The target is an acyl carrier protein from Streptomyces lavendulae. Its site is a mostly helical surface, rich in acidic side chains with a few hydrophobic ones among them.

Target sequence: MTTEDFGEDIESIRRWVADKLIEIISELLRRDVRDVNPKTGLECELELDSIHRVELSTRISRICGISAEVEEMDDAETFGQLTEIIAQAVSTASKKRDGIRNA

The binder is an antibody Fv, starting as: VH: EVQLQQSGPELVKPGASVKMSCKASGYLFSFFYMHWVKQKPGQGLEWIGYIKPISGSIKYNEKFKGKATLTSDKSSSTAYMELSSLTSEDSAVYYCARGKLMNYWGQGTLVTVSA VL: DIVMTQSPATLSVTPGDRVSLSCRASQSVSHEFHWYRQKSHESPRLLIKYASVLMSGIPSRFSGSGSGSDFTLSINSVEPEDVGVYYCQNSLNNTYTFGSGTKLEIK

HC and LC mark the binder's heavy and light chains, each numbered sequentially, and unprefixed residues belong to the target. Every structure and outcome here is a model's prediction, untested by experiment. Each mutant is built on the best design so far and compared with it.

Is HC F31->L / LC Y50->D bad news for predicted binding?

Prediction: Yes, it is bad news. In the starting design, HC F31 rests against E84 and LC Y50 against S50 and V54. Both rings are removed, and the aspartate brings negative charge to an acidic surface. Either change could hurt, but the mutant cannot be placed reliably on the target.

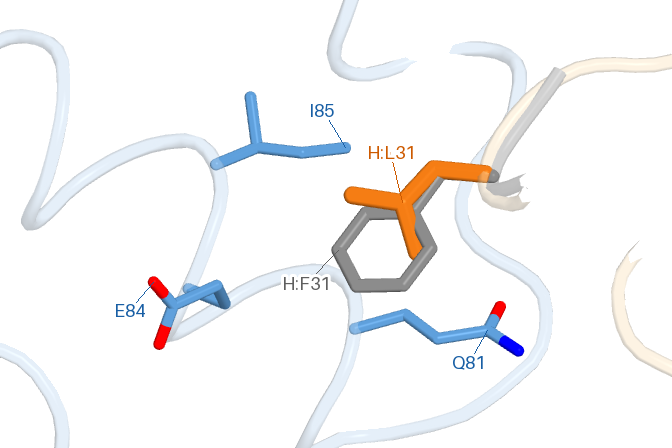
HC F31->L, overlaid on the earlier pose near Q81, E84 and I85, with the old side chain gray, the new one orange and target residues blue. Each close-up shows one of several predicted models, with close polar atoms joined by dashes; the text counts only contacts that most of the models share.

What does HC G99->D / LC V53->I do to the modelled strength of the complex?

Prediction: It weakens it. HC G99 only grazes D75, as LC V53 does V54. No dependable structure emerges for the mutant, but an aspartate beside D75 plausibly brings both crowding and repulsion. The bulkier isoleucine may also contribute.

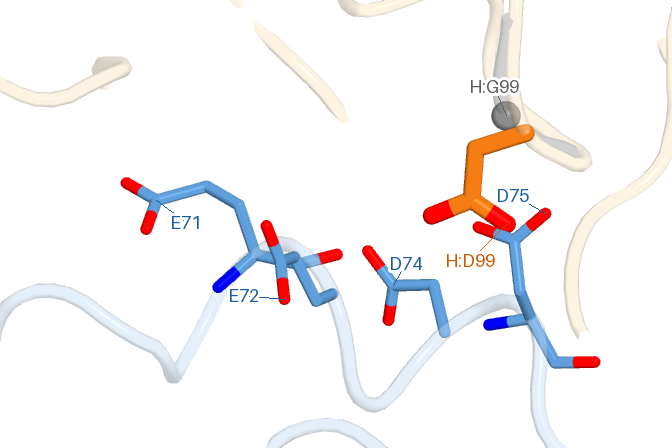
HC G99->D, overlaid on the earlier pose near E71, E72, D74 and D75.

Does HC Y33->D / LC S56->K leave the computed affinity intact?

Prediction: No, affinity drops. HC Y33 hydrogen-bonds to E77 and makes a backbone hydrogen bond with D75, while LC S56 hardly reaches E71. The mutant's placement is uncertain. Trading a ring for a carboxylate between two target acids probably costs more than a lysine near E71 could return.

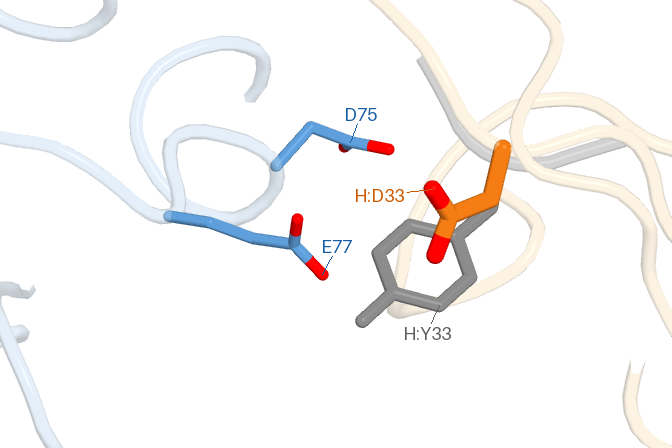
HC Y33->D, overlaid on the earlier pose near D75 and E77.

Is the LC M55->Y / LC S56->L mutant expected to be a weaker or stronger partner for the target?

Prediction: Stronger, it appears, and both swaps are carried forward. LC Y55 lies against E71 as the methionine did, and LC L56 covers A68 and E71, where serine offered little. LC K49 also adds a salt bridge with E71 to its existing one with D74. The larger side chains may together hold E71 in place for that pairing.

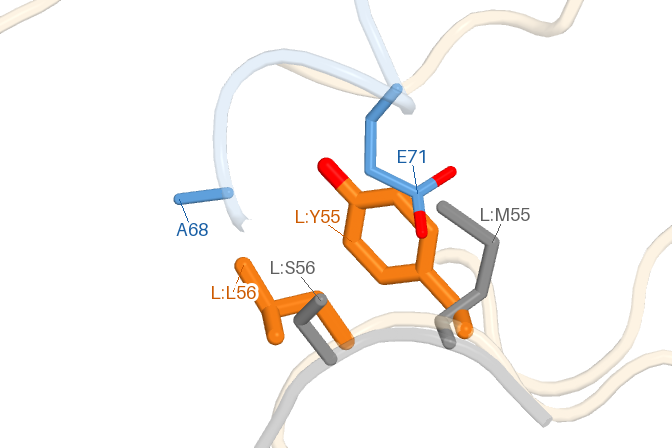
LC M55->Y / LC S56->L, with A68 and E71.

May I ask whether HC N103->A / LC L56->P is bad news for predicted binding?

Prediction: No, neither good nor bad, and the swaps are not kept. Proline gives up the leucine's contacts with A68 and E71, while HC A103 settles against E71 and LC Y50 against D74. The salt bridges from HC K100 to E43 and LC K49 to E71 disappear, as does HC L101's contact with D74. The new packing may offset these losses.

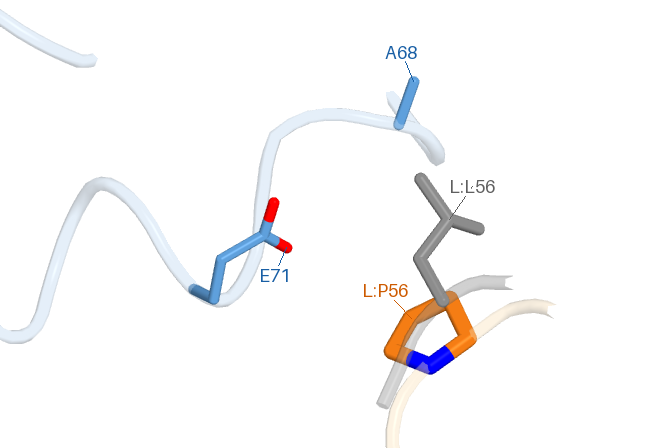
LC L56->P, with A68 and E71.

What does LC E32->N / LC L56->H do to the computed strength of the complex?

Prediction: It weakens it greatly. LC E32 only brushes S50, whereas LC L56 sits against A68 and E71, where a polar histidine may fit less well. With no trustworthy model of the mutant complex, the contacts do not explain so large a drop.

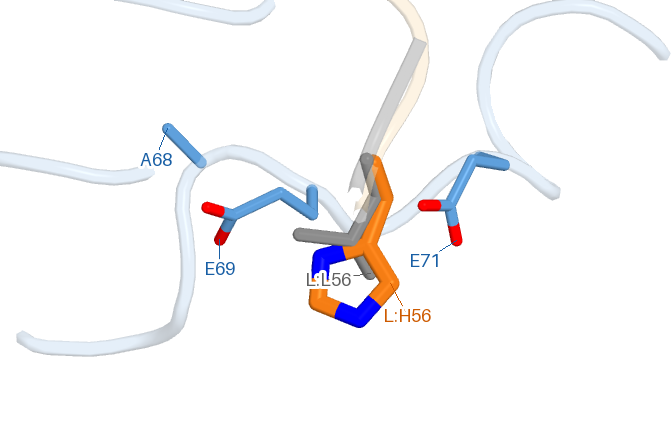
LC L56->H, with A68, E69 and E71.

Does HC Y33->K / LC K49->R leave the modelled affinity intact?

Prediction: No, affinity drops sharply. HC Y33 engages D75 and E77, and the framework residue LC K49 bridges E71 and D74. The mutant has no reliable placement, although both new side chains are positive. Charge alone seems insufficient: lysine lacks the ring's flat face, and arginine's broader tip may not fit between the acids.

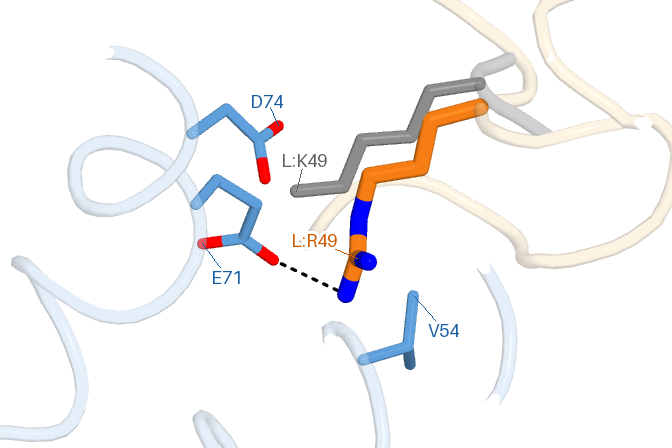
LC K49->R, with V54, E71 and D74.

Is HC G99->K / LC Y55->R predicted to make a weaker or stronger partner?

Prediction: Much weaker, it appears. HC G99 sits just within reach of D75, and LC Y55 leans on E71. The new contacts cannot be determined. Since aspartate at HC 99 also accompanied a loss, this loop may need glycine's small size or flexibility, though removing the LC 55 ring could matter as much.

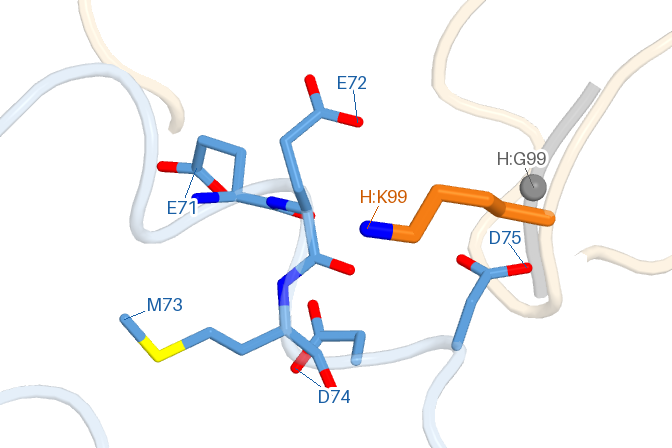
HC G99->K, overlaid on the earlier pose near E71, E72, M73, D74 and D75.

Is LC H31->M / LC L56->K bad news for computed binding?

Prediction: No, it makes little difference, and the best design so far stands. LC M31 loses the histidine's contact with I51, and LC K56 keeps E71 but lets go of A68. LC E32 gains a hydrogen bond to S50, which may compensate. Neither lost contact looks essential.

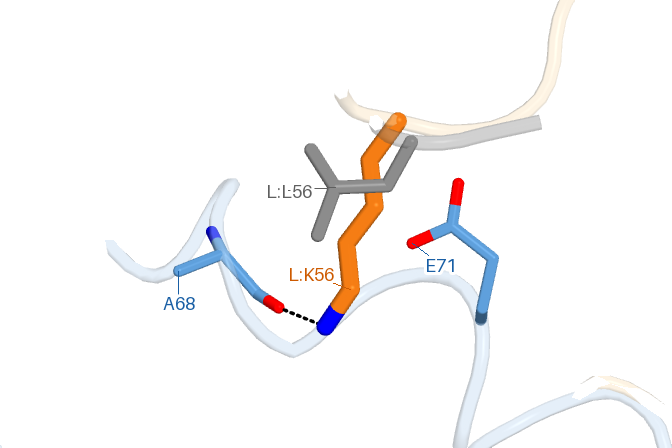
LC L56->K, with A68 and E71.

What does HC Y33->N / LC Y50->T do to the predicted strength of the complex?

Prediction: It weakens it severely. Small polar side chains replace two rings, one lying on E77 and the other on S50 and V54, and the model finds no convincing arrangement. Neither swap adds charge, which suggests that lost packing surface is enough to do harm.

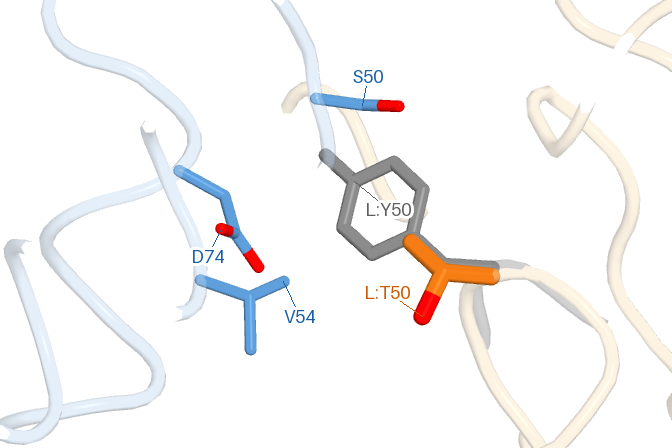
LC Y50->T, overlaid on the earlier pose near S50, V54 and D74.

Does HC F31->Y / HC Y33->F leave the expected affinity intact?

Prediction: Affinity actually increases, and both swaps are carried forward. HC Y31 keeps the contacts with E84 and I85 and extends to Q81, which HC I54 now also meets. HC F33 gives up the hydrogen bond to E77 but still lies against it, retains the backbone bond with D75 and adds packing there. HC K52 stops packing against E77. A hydroxyl seems dispensable at HC 33 and may suit the polar surroundings of HC 31, though the two effects cannot be separated.

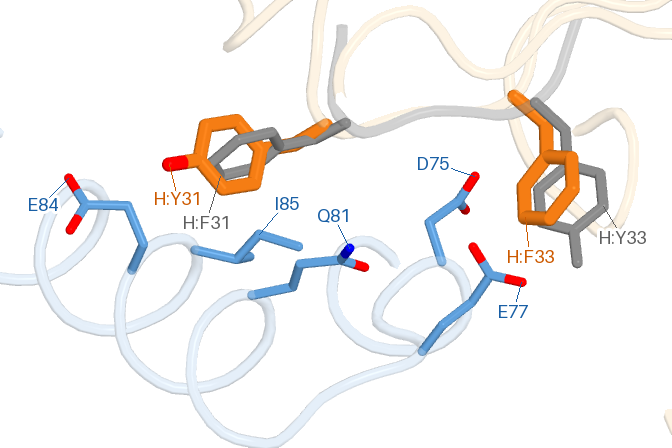
HC F31->Y / HC Y33->F, with D75, E77, Q81, E84 and I85.

Is the HC L101->F / LC Y50->L mutant a weaker or stronger partner in the model?

Prediction: Weaker, it appears. HC F101 touches D74 as leucine did, but LC L50 holds only S50 and loses V54. The salt bridge from HC R98 to E72 also goes. Renewed packing of HC K52 on E77 and a hydrogen bond from LC E32 to S50 apparently fall short of compensating. Leucine may lack the reach needed at LC 50.

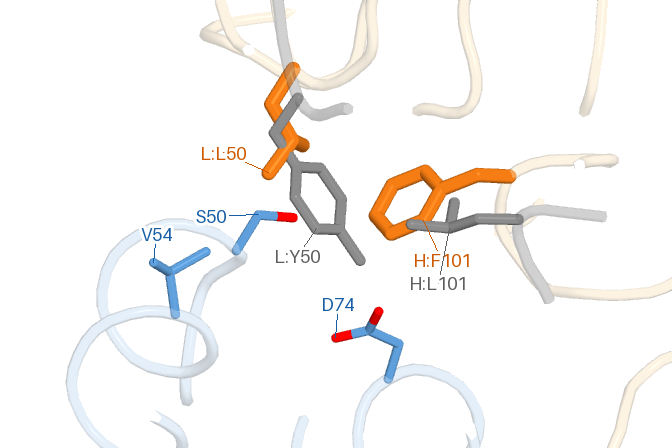
HC L101->F / LC Y50->L, with S50, V54 and D74.

May I ask whether HC L28->F / HC F32->N is bad news for modelled binding?

Prediction: Yes, very bad news. HC 28 meets Q88 either way, but HC F32 spans E72, D75 and I85, and asparagine retains only D75. The backbone hydrogen bonds linking D75 to HC F33 and HC K52 vanish, and HC Y31 leaves Q81. LC E32 gains a hydrogen bond to S50, but like charges now approach: LC E32 near E43, and HC K100 near R53. The HC 32 ring probably braces the surrounding interface.

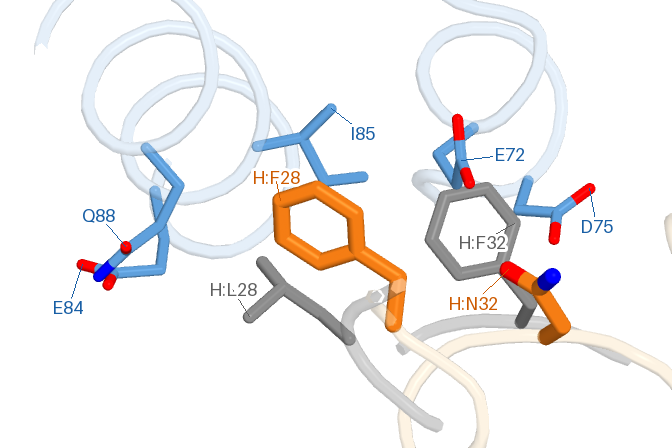
HC L28->F / HC F32->N, with E72, D75, E84, I85 and Q88.

What does HC R98->F / LC K49->L do to the computed strength of the complex?

Prediction: It weakens it greatly. HC R98 pairs with E72, and LC K49 with E71 and D74. Hydrophobic replacements cannot form these salt bridges and would likely leave the carboxylates covered without a countercharge. No credible bound structure emerges to confirm this.

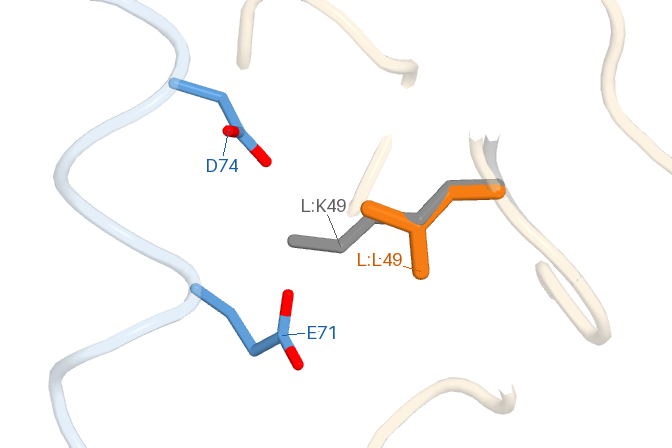
LC K49->L, overlaid on the earlier pose near E71 and D74.

Does HC Y31->F / LC L56->S leave the predicted affinity intact?

Prediction: No, affinity falls steeply. Both swaps restore starting residues. HC F31 keeps E84 but loses Q81 and I85, and HC I54 also parts from Q81. LC S56 preserves the packing and backbone hydrogen bond with E71 but misses A68. Earlier mutants lost A68 without a net cost, so suspicion falls more on the missing hydroxyl at HC 31.

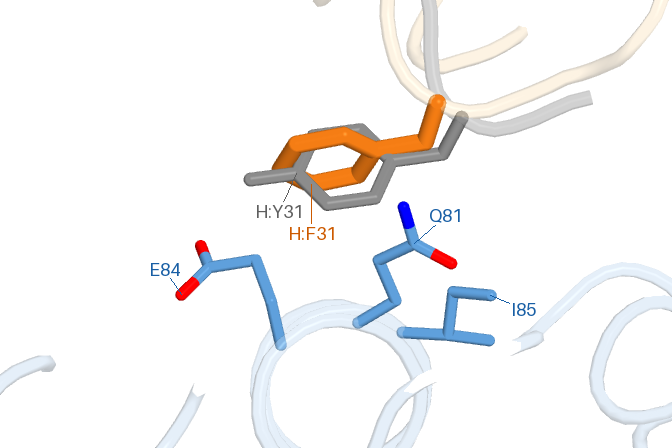
HC Y31->F, with Q81, E84 and I85.

Is HC Y31->F / LC Y55->M expected to give a weaker or stronger partner?

Prediction: Far weaker, it appears. LC M55 still rests on E71, and HC F31 on E84 and I85. However, Q81 loses its contacts with HC 31 and HC I54, along with its hydrogen bond from HC K52. This again suggests that HC Y31 organizes the contacts around Q81, although the light-chain swap may share the blame.

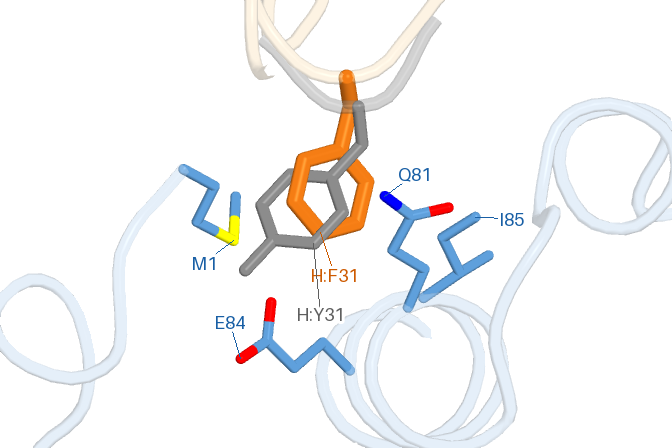
HC Y31->F, with M1, Q81, E84 and I85.

Is HC Y27->E / LC S30->K bad news for predicted binding?

Prediction: No, it is good news, and both swaps are kept. HC E27 lies against Q88, where tyrosine had no lasting contact, and LC 30 makes none before or after. HC L28 gains packing on E84 and HC K52 on E77, and HC N103 hydrogen-bonds to the backbone of E71. Meanwhile HC Y31 leaves I85 and HC F33 leaves E77. The benefit may come from a subtle resettling, but the contacts do not show which swap drives it.

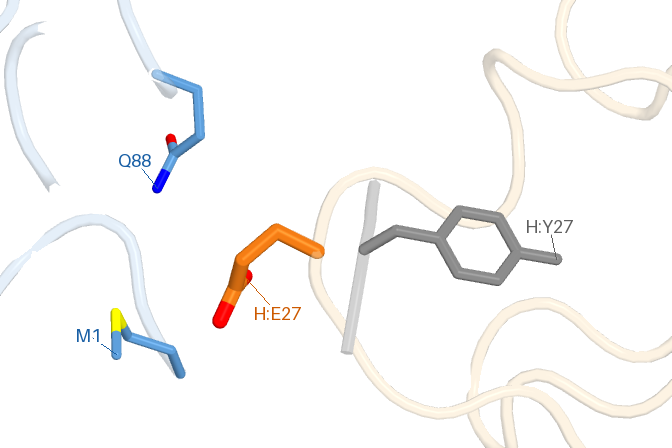
HC Y27->E, with M1 and Q88.

The best design overall carries HC Y27->E / HC F31->Y / HC Y33->F / LC S30->K / LC M55->Y / LC S56->L. It is predicted to be a far better partner than the starting design, with a confidently modelled interface.

Its sequence: VH: EVQLQQSGPELVKPGASVKMSCKASGELFSYFFMHWVKQKPGQGLEWIGYIKPISGSIKYNEKFKGKATLTSDKSSSTAYMELSSLTSEDSAVYYCARGKLMNYWGQGTLVTVSA VL: DIVMTQSPATLSVTPGDRVSLSCRASQSVKHEFHWYRQKSHESPRLLIKYASVLYLGIPSRFSGSGSGSDFTLSINSVEPEDVGVYYCQNSLNNTYTFGSGTKLEIK

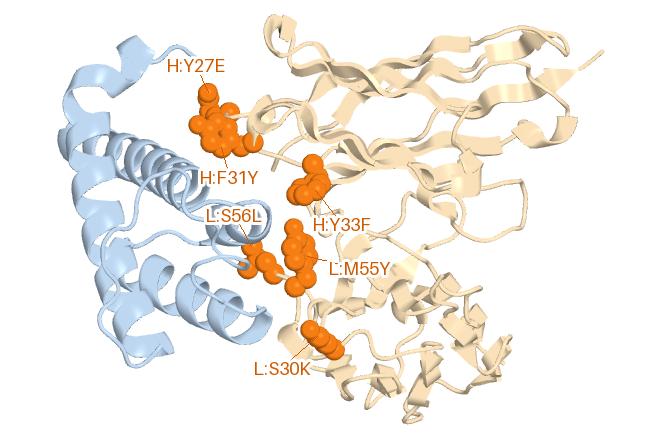
The whole final complex, with the target pale blue, the binder pale orange and side chains that differ from the start as orange spheres.

What does this target want from a binder?

The predictions favor well-placed positive charges surrounded by aromatic rings, although paired swaps make each position's role an inference. The salt bridges run from LC K49 to E71 and D74, HC R98 to E72, and HC K52 to E77. Among the rings, they favor tyrosine at HC 31 reaching Q81, phenylalanines at HC 32 and HC 33 around D75, and tyrosines at LC 50 over V54 and LC 55 against E71. Leucine suits LC 56, with some latitude, and glutamate is accommodated at HC 27 beside the neutral Q88.

They argue against trading those rings for smaller or charged side chains, enlarging HC G99, making the salt-bridging residues hydrophobic, or placing acids beside D74, D75 and E77. Even on this acidic surface, extra positive charge appears to be no substitute for a ring that fits.